The target is a DUF6922 domain-containing protein from the Microgenomates group, possibly just one domain of it. The site in question is a largely hydrophobic stretch of helices and adjoining loops, and the binder is a nanobody.

Target sequence: MIKIPSKLQGILWSVPLNKIDLKVHKSYLTHQILMFGSFDDIKWLFNVYPNNDIKSIFIDKPQKIYTPEGFNFVKNFVLNLKDQNIPPKNYVNVIHSKS

Starting nanobody: QVQLVESGGGLVQAGGTLKLSCAASGSLTDFAYMAWYRQAPGKQRELVASIFFTGSTNYADSVKGRFTISKDNAENTLYLRMNSLKPEDTAVYYCKAGELRGGEAYAYWGQGTQVTVSS

Modelled complex:
């Protein structure tokens, strides 16, 4: 049984932790933790899901929650996707980056 | 505040083997990735090999099959085992570690160790 750390509620604001299902909320968990999580939170994510599943969700199910810097870091340094042409338009929220 | 110290360089004949070490002042588990770069005289610094916190590795095409990157978390040390060395591998080799803080990557570099491969 995989236990969800209680500290994750601070970055999983759309679903209460007691209502999170690791299968149903896989895409939500992946994107929220990749963008907003600490490195310890990211390590937890990779202990829960296979590396290829996390990559596939990022590539195939983009979410518009990233800063430009967060998108670049996650793509290139967390997921090791530097050699893939992944356009940021489906990930970066331009309105938030303009303050 | 993270210090990286390379060692194990030296002079070796072509076809020889060297093992480089990079000792870190902190825990390797705090880094999202670590890497070896090299710089030959008059050239830009280039990536040689990298290892991610997942265990995934990357190699420059020029070293694939000859070099192996690895790390030992208990000894806080990154390694580069270099086999079948060629004169074109002559360079200063640098250790790099990447740390994630607040959604940004911060890089730390060692001062480098010289590798010279004679023909």
């Amino acid at each position: 049984m995989i236990k969800i750390p209680s500290k994750l509620q601070g970055i999983l604001w759309s679903v209460p932790l007691n209502k999170i299902d690791l299968k149903v909320h896989k895409s939500y968990l992946t994107h929220q933790i990749l963008m907003f999580g600490s490195f310890d939170d990211i390590k937890w994510l990779f202990n829960v899901y296979p590396n290829n599943d996390i990559k596939s969700i990022f590539i195939d199910k983009p979410q518009k929650i990233y800063t430009p810097e967060g998108f670049n870091f996650v793509k290139n340094f967390v997921l090791n996707l530097k050699d893939q042409n992944i356009p940021p338009k489906n990930y970066v929220n331009v309105i938030h980056s303009k303050s | 505040q993270v210090q990286l110290v390379e060692s194990g360089g030296g002079l070796v004949q072509a076809g020889g083997t060297l093992k480089l070490s990079c000792a870190a002042s902190g825990s390797l588990t705090d880094f999202a990735y670590m890497a070896w770069y090299r710089q030959a005289p008059g050239k830009q610094r280039e990536l040689v090999a990298s290892i991610f916190f997942t265990g995934s590795t990357n190699y420059a095409d020029s070293v694939k099959g000859r070099f192996t990157i690895s790390k030992d978390n208990a000894e806080n040390t990154l390694y580069l085992r270099m086999n079948s060395l060629k004169p074109e591998d002559t360079a200063v080799y640098y250790c790099k570690a990447g740390e994630l803080r607040g959604g940004e990557a911060y890089a730390y570099w060692g001062q480098g160790t010289q590798v010279t491969v004679s023909s």

Every structure and binding verdict here comes from computation, and none from experiment. Residues are numbered sequentially along each chain, not by an antibody scheme. Mutations are always in the binder, and each candidate is built on and compared with the best design so far, called the reference. The first reference is the starting nanobody, which has no reliable modelled pose.

Does D30→M + F31→M + Y33→H + T54→W make a better or a worse binder?

Prediction: A worse binder. With or without these CDR1 and CDR2 mutations, the nanobody has no dependable placement, so contacts cannot explain the drop.

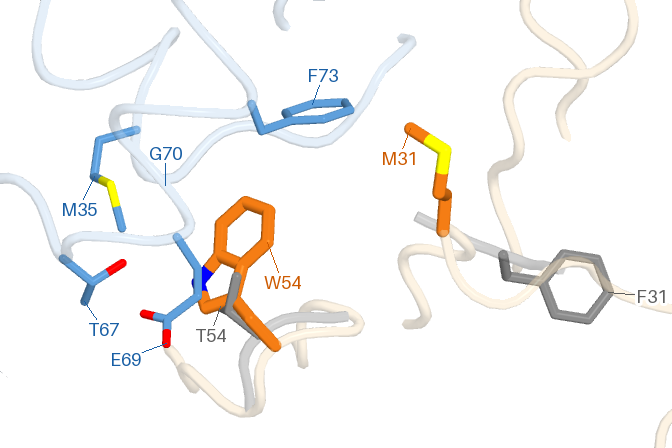
T54→W and F31→M near target M35, E69 and F73, with the old binder laid onto the new pose (old side chains gray, new ones orange, target residues blue). These views use one predicted model apiece and draw its polar contacts as dashes; the discussion ignores those that don't recur across predictions.

Is A32→V + F52→L + F53→W beneficial, detrimental or neutral?

Prediction: Strongly beneficial, and this becomes the reference. A clear pose emerges. In CDR1, V32 nestles against target F39, F73, F77 and V78. In CDR2, L52 meets target F77 and N80, while W53 lies against F39, I42, K43, F46 and V78 and hydrogen-bonds to the V78 backbone. Nonpolar side chains plausibly suit this phenylalanine-rich surface, though no single mutation can be credited.

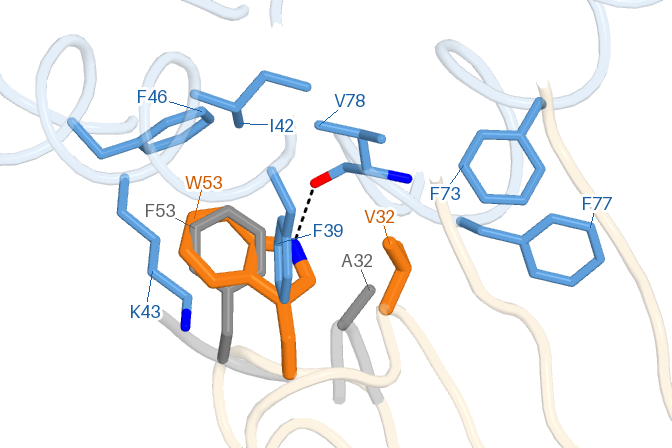
F53→W and A32→V with target F39, F46, F73, F77 and V78.

Is Y33→T expected to increase affinity?

Prediction: No; a large decrease is expected. The CDR1 tyrosine rests on target F73 and F77, whereas threonine reaches only F77, and binder W53 also loses its packing against target V78. The shorter side chain probably leaves this aromatic patch poorly covered.

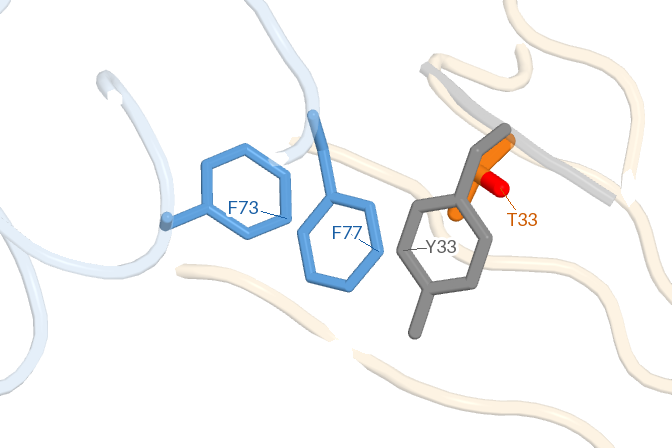
Y33→T with target F73 and F77.

How does D30→L + V32→R + L52→I + L100→D affect the modelled favourability of binding?

Prediction: It falls steeply, and the pose becomes uncertain. Binder V32 and, in CDR3, L100 both lie against target F39 and F73 in the reference. Burying charges there is a likely cost, although the mutations are not separated.

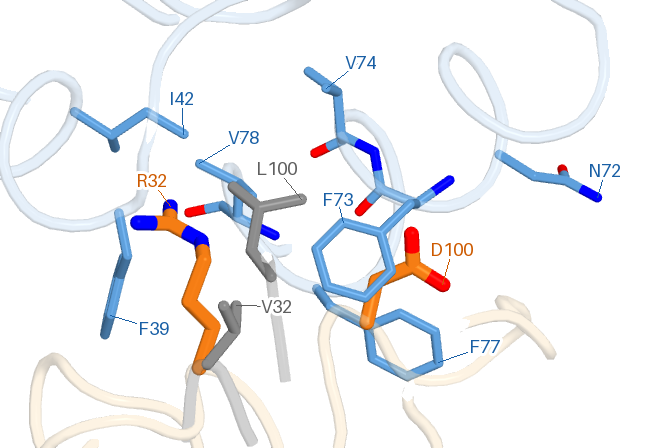
V32→R and L100→D laid onto the earlier pose, with target F39, F73 and F77.

Following Y33→L + S56→G + L100→V, how does the binder compare with the reference?

Prediction: It binds far worse, with no trustworthy pose. Binder Y33 and L100 both contact target F73 in the reference, while S56 only grazes N80. Shrinking both larger residues may leave too little to hold the aromatic surface.

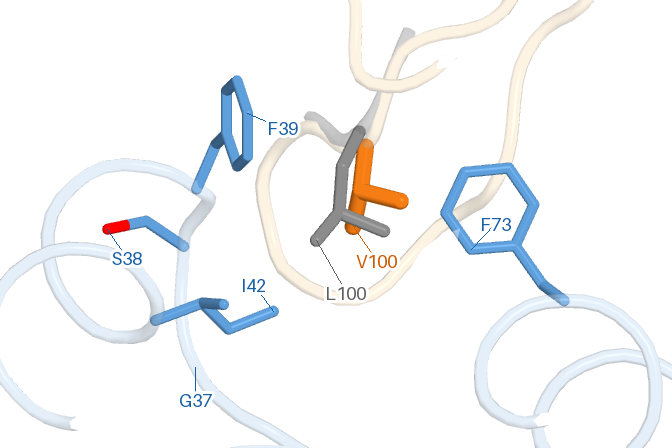
L100→V laid onto the earlier pose, with target F39, I42 and F73.

Would L100→Y give a better or a worse binder?

Prediction: A better binder, and the new reference. Leucine contacts target F39 and F73; tyrosine sits against I42, F73 and V74 and hydrogen-bonds to the backbone of L34 and M35. Binder G102 and G103 also gain backbone hydrogen bonds with target G37 and M35, respectively. A ring with a polar tip seems to fit the nonpolar surface while anchoring CDR3.

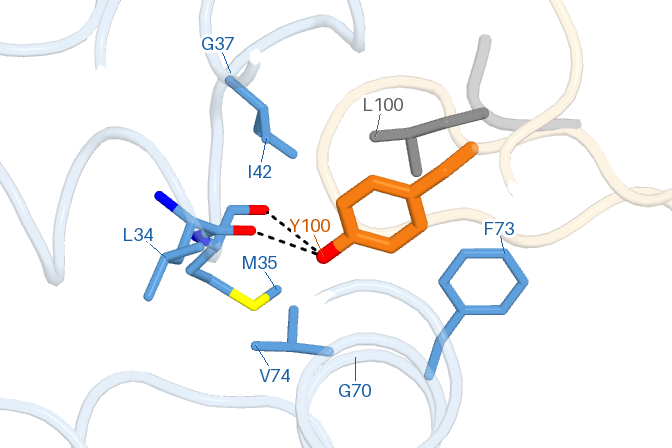
L100→Y with target L34, M35, I42, F73 and V74.

Which label fits L52→S + Y100→L + A105→W: beneficial, detrimental or neutral?

Prediction: Severely detrimental, leaving no reliable pose. Reverting to leucine removes the hydrogen-bonding hydroxyl, but an earlier design holds its pose with L100. That suggests further harm from shrinking L52 beside target F77, crowding target F73 with tryptophan at 105, or both.

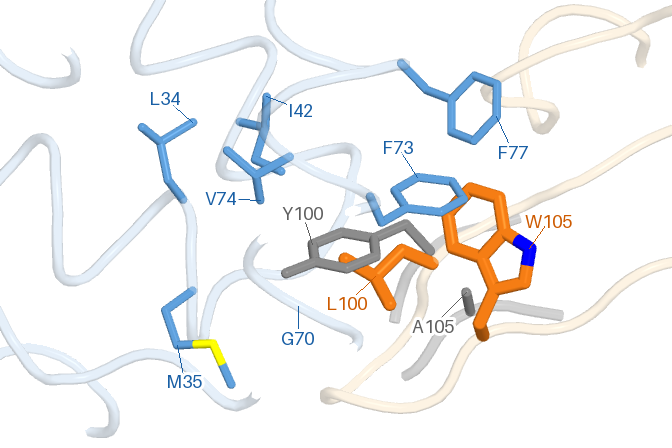
Y100→L and A105→W laid onto the earlier pose, with target L34, M35, F73 and F77.

Should R101→S be expected to raise affinity?

Prediction: No; little change is expected, and the reference stays. This CDR3 arginine merely brushes target G37, and serine brushes G37, S38 and F39. Neither appears to contribute much.

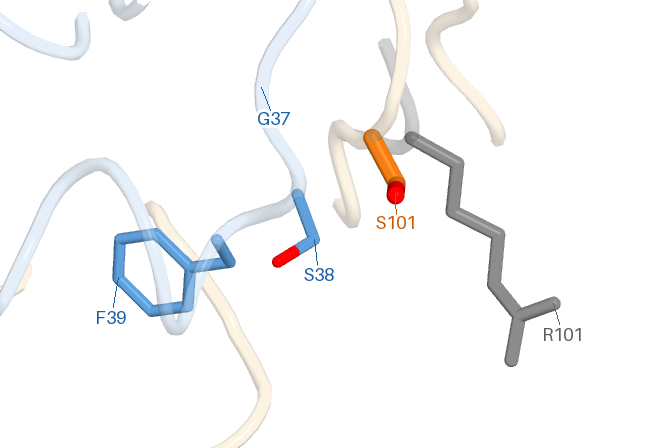
R101→S with target G37, S38 and F39.

What does T29→E + Y33→M + W53→I do to the computed favourability of binding?

Prediction: It drops sharply, and the placement becomes unreliable. The candidate replaces T29, which has a backbone hydrogen bond with target K43, along with both Y33 and W53. Isoleucine lacks tryptophan's breadth and its hydrogen-bond donor, a plausible but unisolated cause.

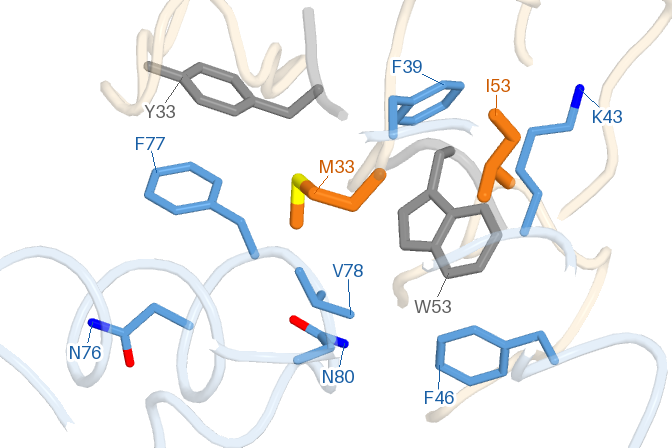
W53→I and Y33→M with target F39, F46, F77 and V78.

With E104→K, how does binding compare with the reference?

Prediction: It is comparable, and the mutation is not kept. The CDR3 glutamate has no lasting target contact, and lysine only skims target E69, apparently too loosely for the opposite charges to help.

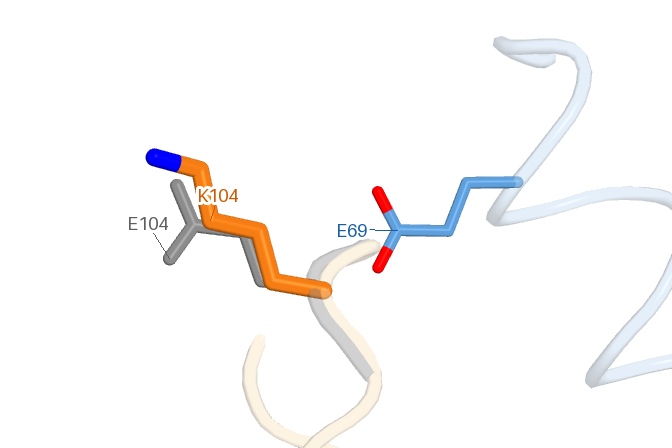
E104→K with target E69.

Does G98→S turn this into a better or a worse binder?

Prediction: A worse binder. Glycine makes no stable contact here in CDR3, while serine reaches target F73, and binder S56 gains a hydrogen bond to target N80. However, binder Y33 loses target F73, and Y100 loses its bond to the target M35 backbone. The losses seem to outweigh the gains.

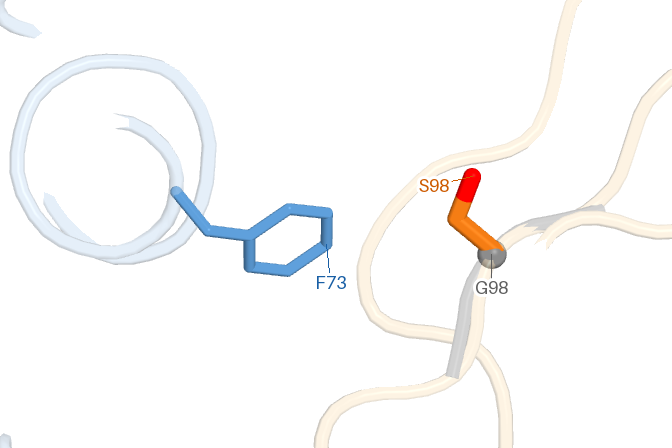
G98→S with target F73.

Is F31→I + V32→F + S56→I + G102→Q beneficial, detrimental or neutral?

Prediction: Highly detrimental. Position 31 still only grazes target F39, F32 keeps valine's partners, and I56 and Y100 add packing. Yet the backbone bond from 102 to target G37 disappears, as does W53's bond to target V78, while Y33 slips off target F73 and L52 off F77. Extra bulk may be disturbing a close fit.

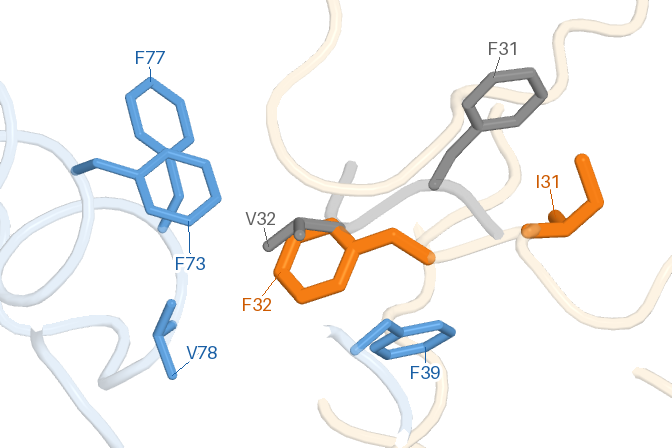
V32→F and F31→I with target F39, F73, F77 and V78.

Is an affinity gain expected from F31→W + Y33→I + L52→W + E99→N?

Prediction: No; a large loss is expected, with no dependable pose. Binder F31 and E99 are marginal contacts, but Y33 and L52 both lean on target F77. Reshaping that pair may be the problem.

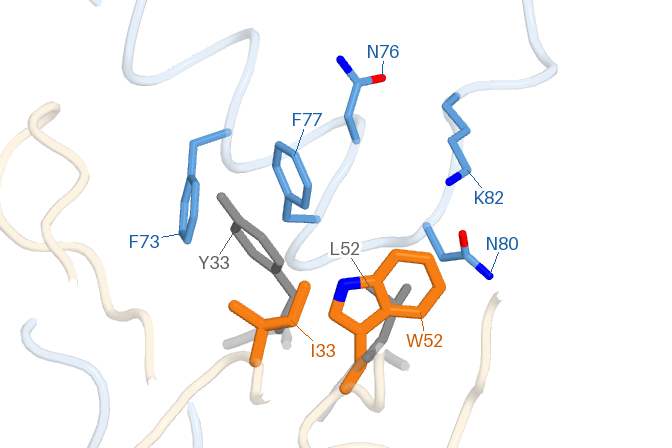
L52→W and Y33→I with target F73, F77 and N80.

How is the modelled favourability of binding affected by Y100→N?

Prediction: It goes down greatly, and the pose is no longer clear. Asparagine can form hydrogen bonds, but is probably too short and polar to replace a ring that lies against target I42, F73 and V74 and reaches the L34 and M35 backbone.

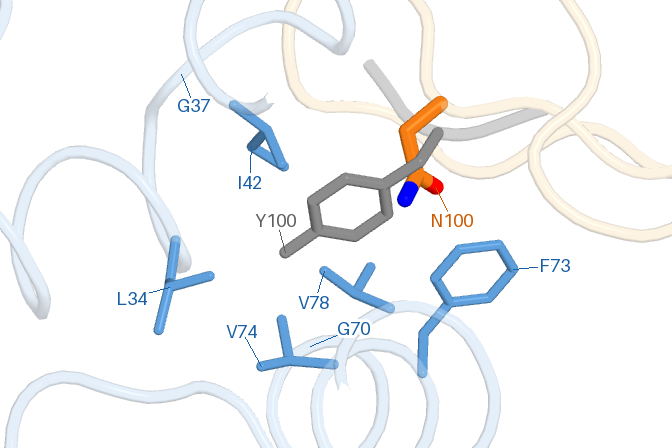
Y100→N laid onto the earlier pose, with target L34, I42, F73 and V74.

After N58→D + G98→S + R101→S + E104→K, how does the binder compare with the reference?

Prediction: It binds better and becomes the reference. In CDR2, D58 turns a glancing contact with target K82 into a salt bridge, and K104 forms one with target E69. S98 brings the same gains and losses as before, and S101 stays peripheral. The charge pairs plausibly tip the balance, but N58→D is never tested alone, and none of the others helps singly.

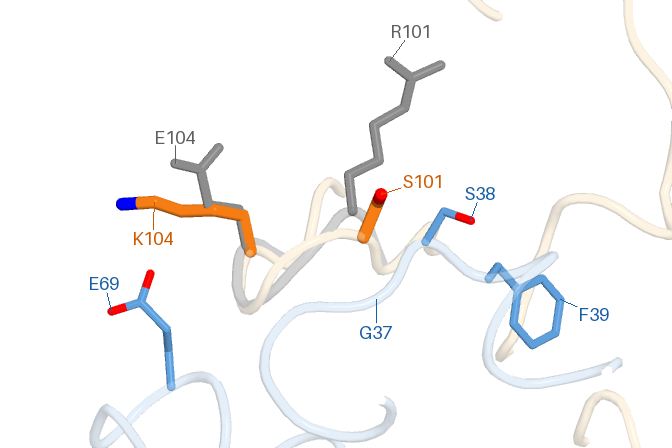
R101→S and E104→K with target G37, S38, F39 and E69.

Is the binder better or worse with E99→T?

Prediction: Neither; it stays comparable, and E99 is retained. Both side chains hardly reach target F73, so this CDR3 position seems to matter little.

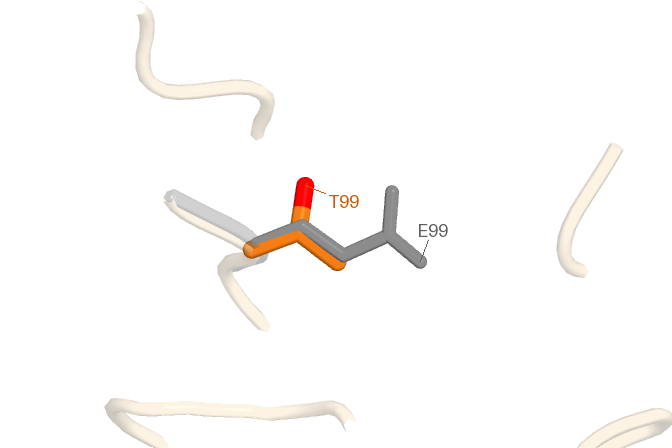
E99→T, with no target residue close enough to be drawn.

Would F31→V + Y33→W + K104→H count as beneficial, detrimental or neutral?

Prediction: Detrimental. Positions 31 and 33 keep their contacts with target F39 and F77, but histidine gives up the salt bridge to target E69, and binder D30 comes near the like-charged target D40. Poorer electrostatics may be responsible.

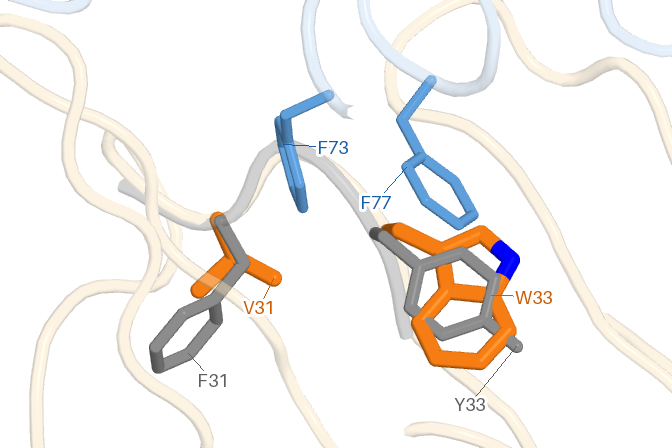
Y33→W and F31→V with target F73 and F77.

Is T29→S expected to increase affinity?

Prediction: No; essentially no change is expected, and T29 stays. Either CDR1 residue keeps the backbone hydrogen bond with target K43, so threonine's methyl group looks dispensable.

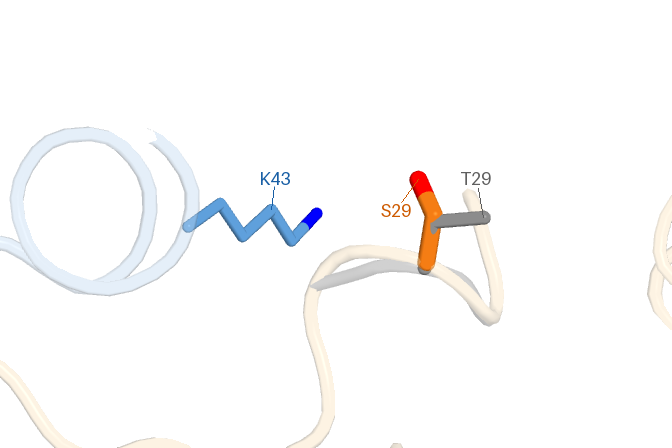
T29→S with target K43.

How does the computed favourability of binding respond to T29→S + Y33→V + K104→R + Y106→T?

Prediction: It is about unchanged, so the reference stands. S29 keeps the bond to target K43, V33 still meets F77, and position 106 stays clear of the target. R104 loses the salt bridge to target E69, so that pairing appears not to be essential. A small residue at 33 may be tolerated now because S98 contacts target F73 instead.

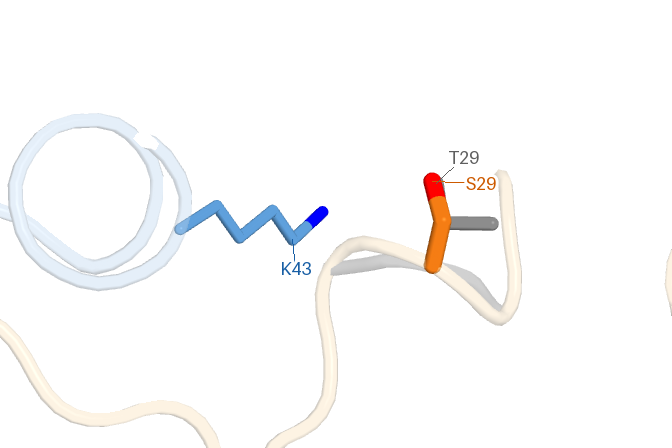
T29→S with target K43.

The best design overall carries A32→V + F52→L + F53→W + N58→D + G98→S + L100→Y + R101→S + E104→K. It has a confidently modelled interface and is predicted to bind far better than the start.

Final sequence: QVQLVESGGGLVQAGGTLKLSCAASGSLTDFVYMAWYRQAPGKQRELVASILWTGSTDYADSVKGRFTISKDNAENTLYLRMNSLKPEDTAVYYCKASEYSGGKAYAYWGQGTQVTVSS

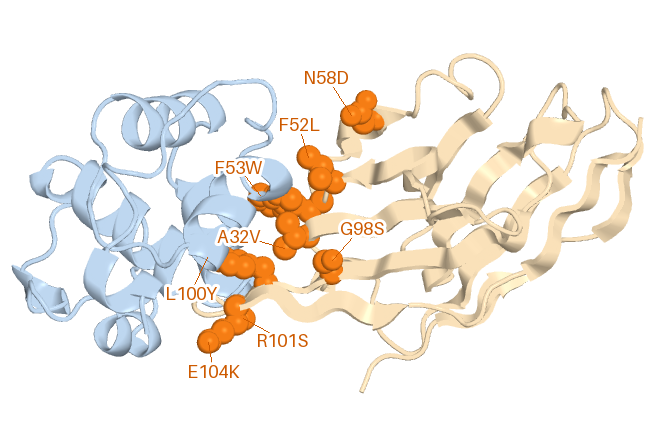
The final complex, with the target pale blue, the binder pale orange and side chains that differ from the start as orange spheres.

What does this target want from a binder?

The predictions favor close nonpolar coverage of target F39, F73, F77 and V78, supplied by binder V32, L52 and W53, with Y33 against F77. They favor large aromatics that also hydrogen-bond to the target backbone: tryptophan at 53 and, most clearly, tyrosine at 100. Binder G102 and G103 add backbone pairing. At the edges, the best design sets D58 against target K82 and K104 against target E69, although their separate worth is uncertain. Positions 29, 99 and 101 tolerate the mutations tried singly.

The predictions argue against a short polar residue at 100, against shrinking Y33 while it covers target F73, and against G98→S alone. On evidence from combined mutations only, they also discourage charges on the hydrophobic patch, a smaller residue at 53, and extra bulk at 32, 52, 102 or 105.